Nanobody mutations against an acyl carrier-related protein

The target is a peptide maturation system acyl carrier-related protein from Lachnospiraceae, possibly a single domain of it.

Target sequence: MEDNRTSIKKRLDDIFIEKMGYLVNRLTNDQRSKSLLSDSAGMQARDLLKLYMELENEFHIDFNPLVLDGNFDKYDCLLGYIVRKTGEKNVN

The site combines helix residues, including E18, M20, R26, Q31 and D47, with loops that carry G21, Y22, L23, L27 and the stretch from D39 to G42. The binder is a 122-residue nanobody, numbered sequentially like the target.

Starting nanobody: QVQLQESGGGLVQAGGSLRLSCAVSGSGIRVLATDWYRQAPGKQRELVASLARNISPEYADSVKGRFTITRDNAKNTVYLQMNSLKPEDTAVYYCHAAVLIRGGGPRLADYWGQGTQVTVSS

In the starting model, nanobody L32, A52 and L108 gather around target L23, while D35 and S50 engage target R26. In CDR2, N54 and I55 lie against target Y22, and S56 meets target S40. CDR3 residue P106 rests on target E18.

All structures here, and all verdicts on whether a mutation helps, harms or preserves binding, come from computation rather than measurement. Each candidate is built on and compared with the reference, the best design so far. Mutations always refer to the nanobody.

What does S50E do in CDR2?

Prediction: Binding is essentially unchanged. The serine's hydrogen bond to target R26 becomes a salt bridge, while nanobody N54 loses contact with target Y22. The added charge may bring little because nanobody D35 already pairs with that arginine. The starting design remains the reference.

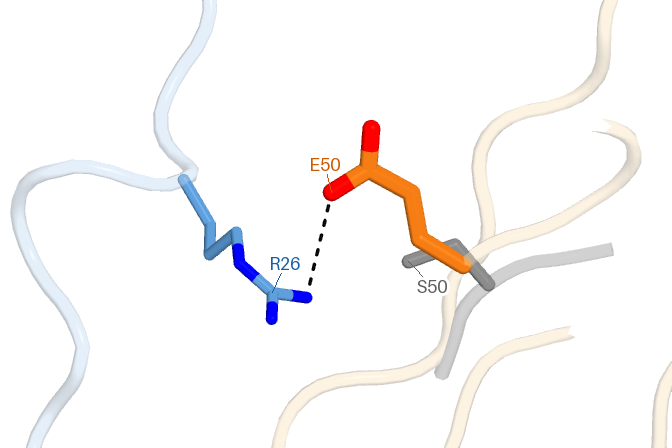
S50E beside target R26, with the old side chain in gray, the new one in orange and target residues in blue. Here and below, any dashes link polar atoms that lie close in one sampled model; the description keeps to bonds found in a majority of the models.

How does N54Y, also in CDR2, affect the complex?

Prediction: Binding is improved. The asparagine lies against target Y22 and G42 and hydrogen-bonds to the G42 backbone. Tyrosine keeps the packing but bonds to the backbone of target M20 instead. Its ring probably covers this patch more fully while still offering a polar tip. N54Y is carried forward in the new reference.

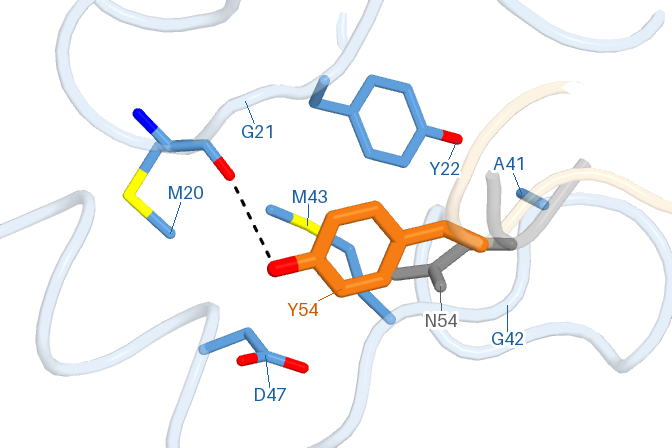
N54Y with target M20, Y22, G42 and D47.

What happens with Y54E at the same position?

Prediction: The complex is strongly destabilized. The tyrosine's packing and its bond to target M20 disappear, and the glutamate sits close to target D47. Repulsion between the acids probably adds to the cost of losing the ring, and a contact gained between nanobody A52 and target L23 does not compensate. Y54 stays.

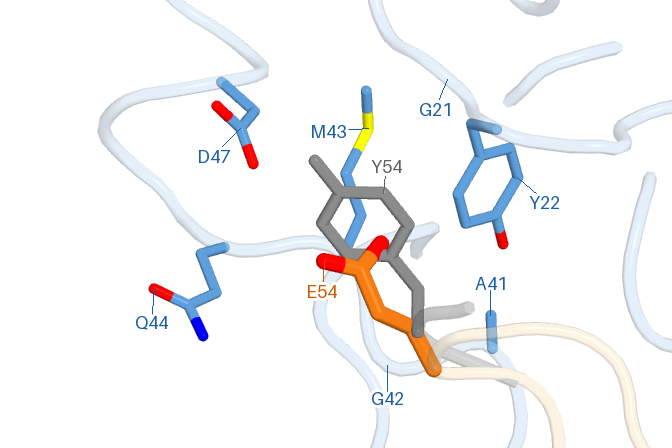
Y54E with target Y22, G42 and D47.

How does D35R+R53H, spanning CDR1 and CDR2, fare?

Prediction: Binding is greatly reduced. In the reference, D35 forms a salt bridge with target R26, and R53 only grazes target G21. The candidate cannot be placed reliably on the target. Swapping the arginine's acidic partner for another positive charge is a plausible cause, but the histidine may contribute. Neither mutation is kept.

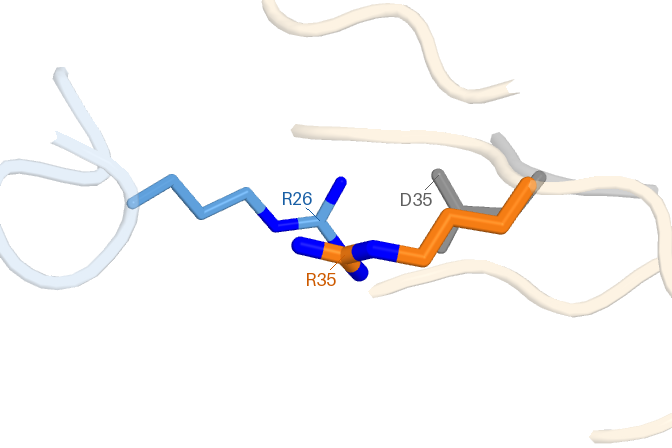
D35R near target R26, with the variant laid onto the earlier design's pose.

What is the effect of L32F+A98D, in CDR1 and CDR3?

Prediction: The pair is highly damaging and is discarded. L32 normally fits against target G21 and L23, and A98 lightly brushes target L23 and R26. No dependable binding mode emerges, so the new contacts are unknown. A larger ring could crowd the surface, or an aspartate could be poorly accommodated beside the target leucine.

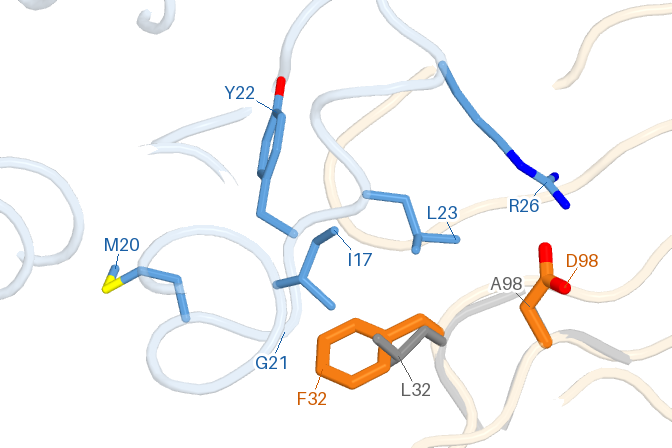
L32F+A98D near target G21, L23 and R26, with the variant laid onto the earlier design's pose.

How does the complex respond to L32V+L100P in the same loops?

Prediction: Binding falls sharply, and the reference stands. Valine still contacts target G21 and L23, but proline gives up the leucine's packing on target E18 and only skims target I17. The D35 salt bridge to target R26 is lost, as are the backbone-directed bonds from Y54 to target M20 and from S56 to target S40. New contacts from R53 to target M20 and G21, and from Y54 to target M43, suggest that the whole nanobody shifts. Either mutation could be responsible.

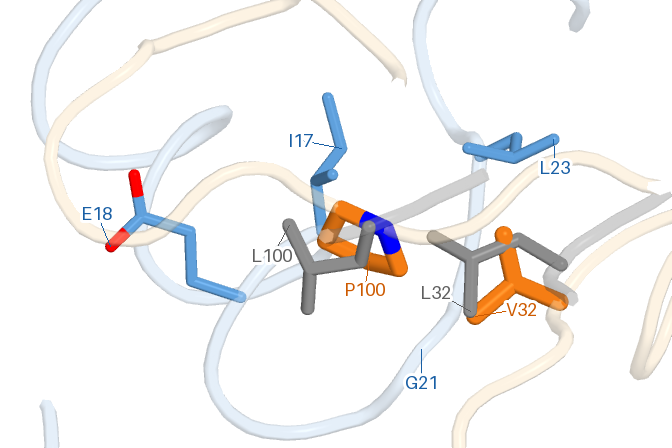
L32V+L100P with target I17, E18, G21 and L23.

What does S50N do in CDR2?

Prediction: The mutation is tolerated, with no clear gain, and is not adopted. Asparagine makes only faint contact with target R26, where serine forms a hydrogen bond. That bond therefore seems dispensable, perhaps because nanobody D35 still holds the arginine.

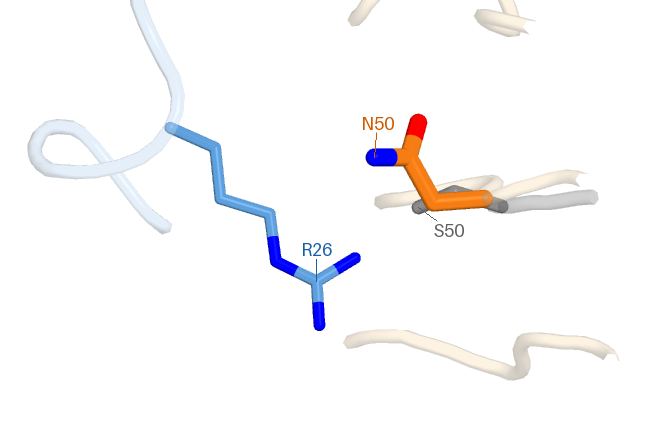
S50N beside target R26.

What follows from L32K+S50R, in CDR1 and CDR2?

Prediction: The complex is severely destabilized, and the pair is dropped. L32 covers target G21 and L23 and S50 bonds to target R26 in the reference, but the candidate has no trustworthy pose. Lysine would bring charge to a nonpolar patch, and arginine would face another arginine. Their effects cannot be separated here.

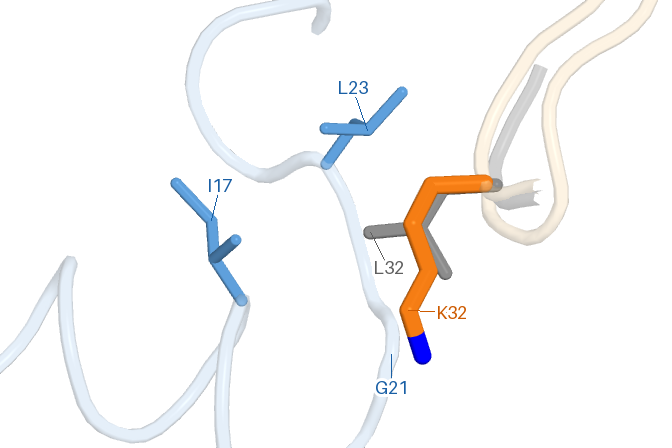
L32K near target I17, G21 and L23, with the variant laid onto the earlier design's pose.

How does A98W in CDR3 fare?

Prediction: Binding is much reduced, so A98 stays. Despite its size, tryptophan makes only the same glancing contact with target L23 and R26 as alanine, while nanobody S56 loses its packing on target S40. The bulk may disturb the surrounding loops, though the contacts do not explain so large a loss.

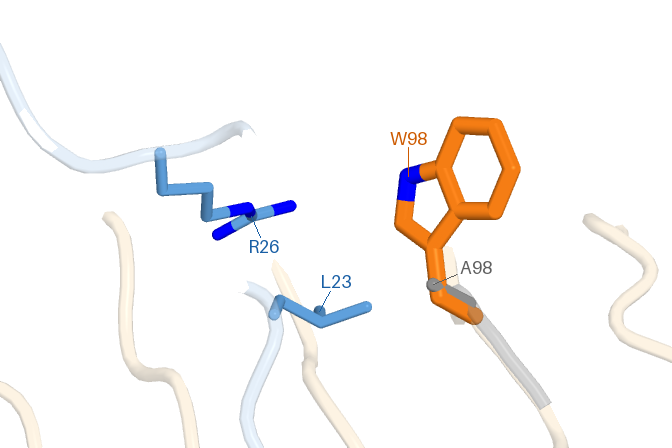
A98W with target L23 and R26.

What is the result of S50T+L100I, in CDR2 and CDR3?

Prediction: Binding is reduced, and the reference is retained. Threonine loses the serine's hydrogen bond and scarcely reaches target R26. Isoleucine leaves target E18 for a marginal contact with I17, and nanobody P106 also comes away from E18. Since S50N gives up the same bond without a predicted penalty, the CDR3 packing is the likelier cause, although neither mutation is tested alone.

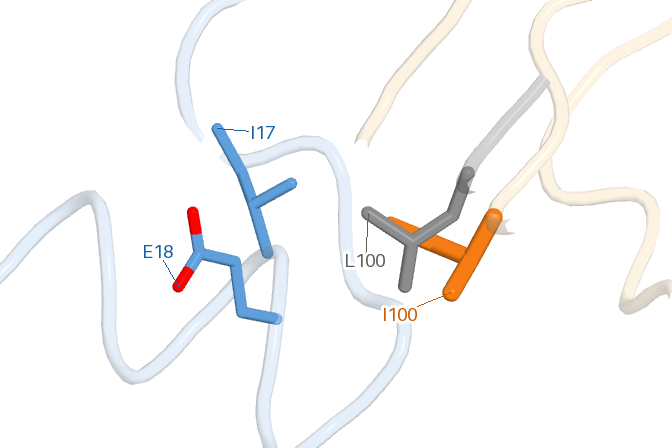
L100I with target I17 and E18.

What does L32M do in CDR1?

Prediction: It is very damaging and is not kept. With methionine replacing the leucine that rests on target G21 and L23, no reliable complex is modelled. Both side chains are hydrophobic, so this patch seems to need the leucine's compact, branched shape as well.

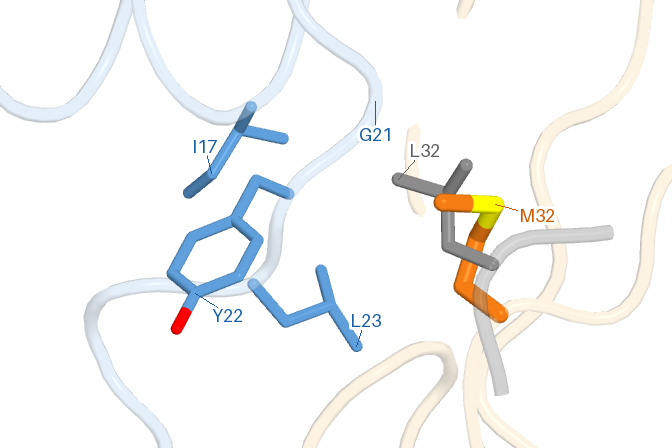
L32M near target G21, Y22 and L23, with the variant laid onto the earlier design's pose.

How does S56A+E58R in CDR2 affect binding?

Prediction: The pair stabilizes the complex. Alanine loses the serine's hydrogen bond to the target D39 backbone but preserves both the packing and the main-chain bond with target S40. E58 has no lasting target contact, whereas arginine hydrogen-bonds to target Q31 and the backbone of R26. Its long reach and donor groups plausibly explain the gain, though the mutations are not tested separately. Both join N54Y in the new reference.

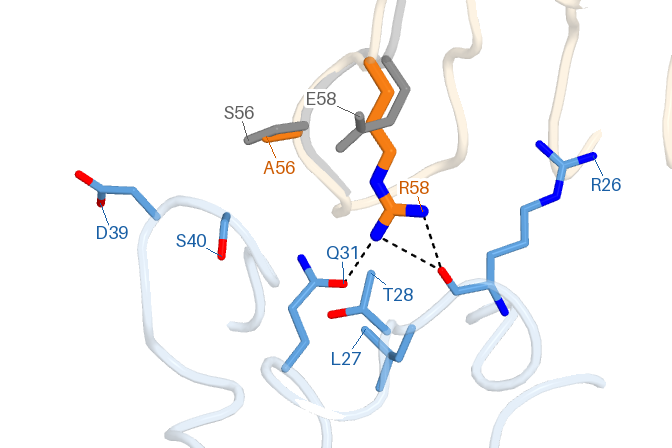
S56A+E58R with target R26, Q31, D39 and S40.

What happens with L32F+P106L, in CDR1 and CDR3?

Prediction: Binding drops steeply, and neither mutation is retained. The reference sets L32 against target G21 and L23, and P106 against target E18, while the candidate's placement is uncertain. Phenylalanine now appears in a second unfavorable pair, which makes it suspect, but removing proline could also loosen CDR3.

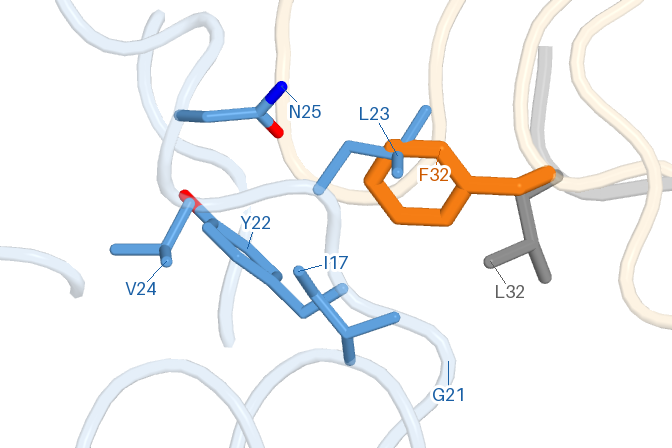
L32F near target G21, Y22 and L23, with the variant laid onto the earlier design's pose.

What is the effect of Y54W in CDR2?

Prediction: The complex is greatly destabilized, so tyrosine stays. In the current reference, Y54 lies against target Y22, G42 and D47 and bonds to the M20 backbone. Tryptophan touches the same packing partners but lacks that bond. Its larger ring may also fit less well, although the contacts do not show this.

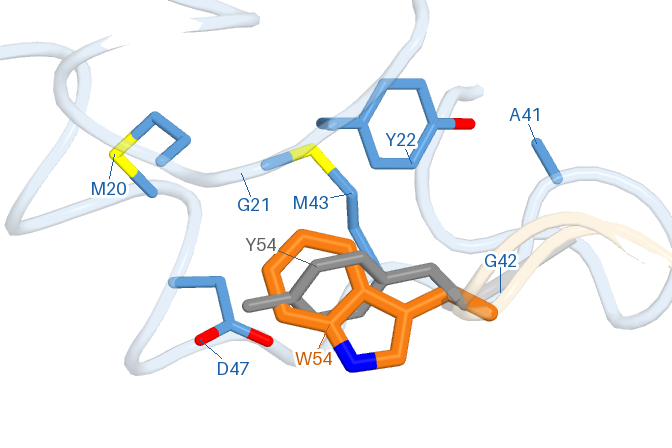
Y54W with target M20, Y22, G42 and D47.

How does L32E in CDR1 fare?

Prediction: Binding is heavily reduced, and no convincing pose is found. The leucine's partners, target G21 and L23, offer no charge to balance a glutamate, so burying one there is probably costly. L32 is kept.

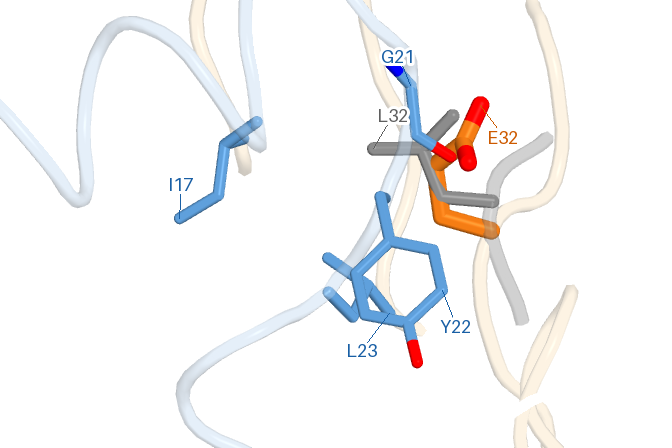
L32E near target G21, Y22 and L23, with the variant laid onto the earlier design's pose.

What does A56Y do in CDR2?

Prediction: It is strongly damaging, and alanine remains. Tyrosine preserves the alanine's packing and main-chain bond with target S40 and adds contact with D39. However, nanobody Y54 loses its bond to target M20. The ring may displace CDR2, so that extra contact here comes at a neighbor's expense.

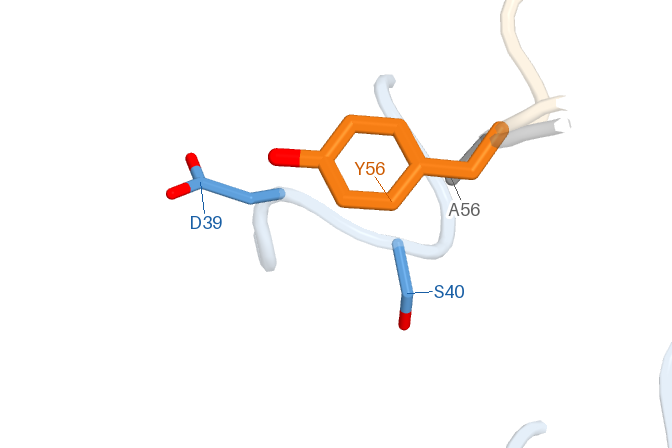
A56Y with target D39 and S40.

How does the complex respond to S50G+Y54E in CDR2?

Prediction: Binding is far weaker, and the pair is rejected. Glycine gives up the serine's bond to target R26. Glutamate still lies against target Y22 and G42, but loses the M20 bond and again approaches the like charge of D47. Nanobody R58 also releases the target R26 backbone, while A52 gains contact with target L23. The earlier result for Y54E alone suggests that it could account for much of the loss.

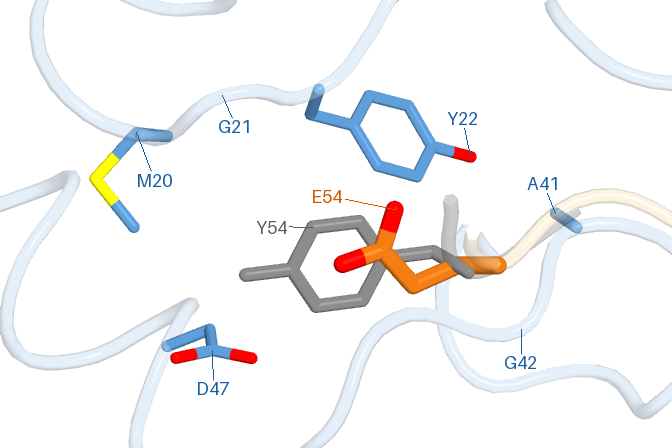
Y54E with target M20, Y22, G42 and D47.

What is the result of Y54L+A56S in CDR2?

Prediction: The pair is tolerated, with binding about level, and the reference stays. Leucine keeps the packing on target Y22 and G42 but loses D47 and the M20 bond. Serine contacts target S40 just as alanine does. Nanobody R53 now hydrogen-bonds to the backbones of target M20 and G21, which may compensate for the missing hydroxyl of tyrosine.

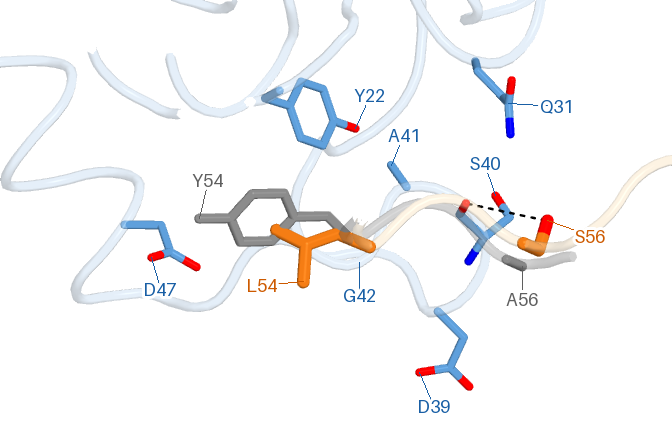
Y54L+A56S with target Y22, S40, G42 and D47.

The best design overall is N54Y+S56A+E58R. Its predicted binding is greatly improved over the start, and its modelled interface is of moderate confidence.

Final nanobody: QVQLQESGGGLVQAGGSLRLSCAVSGSGIRVLATDWYRQAPGKQRELVASLARYIAPRYADSVKGRFTITRDNAKNTVYLQMNSLKPEDTAVYYCHAAVLIRGGGPRLADYWGQGTQVTVSS

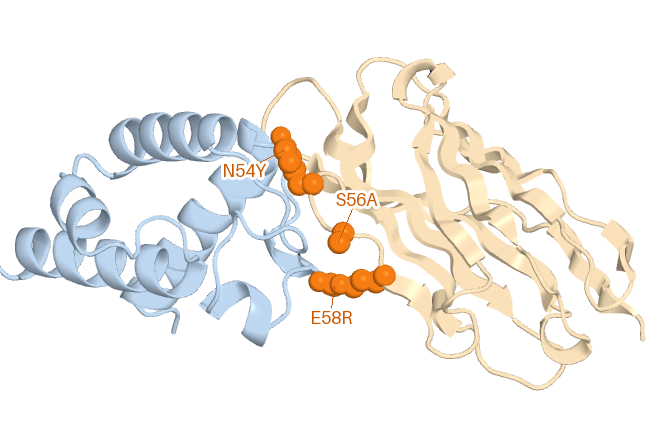
The final complex, with the target in pale blue, the nanobody in pale orange and side chains that differ from the start as orange spheres.

Against this target, the predictions favor leucine at nanobody position 32 to cover target G21 and L23, with L108 alongside. Methionine and glutamate there are each very damaging in the models. They also favor keeping D35 opposite target R26, and L100 and P106 against target E18, although these positions change only in pairs. Nearby, position 50 accepts serine, asparagine or glutamate, while position 98 does much better with alanine than tryptophan.

Further along CDR2, the predictions favor tyrosine at 54, packed on target Y22 and G42 and bonded to the M20 backbone, with I55 against target Y22 and L27. Leucine at 54 is tolerated together with A56S. Position 56 suits a small residue whose backbone pairs with target S40, and the favored design has arginine at 58 reaching target Q31 and the R26 backbone. The main predicted hazards are an acid near target D47, excess bulk at 54, 56 or 98, and replacement of L32.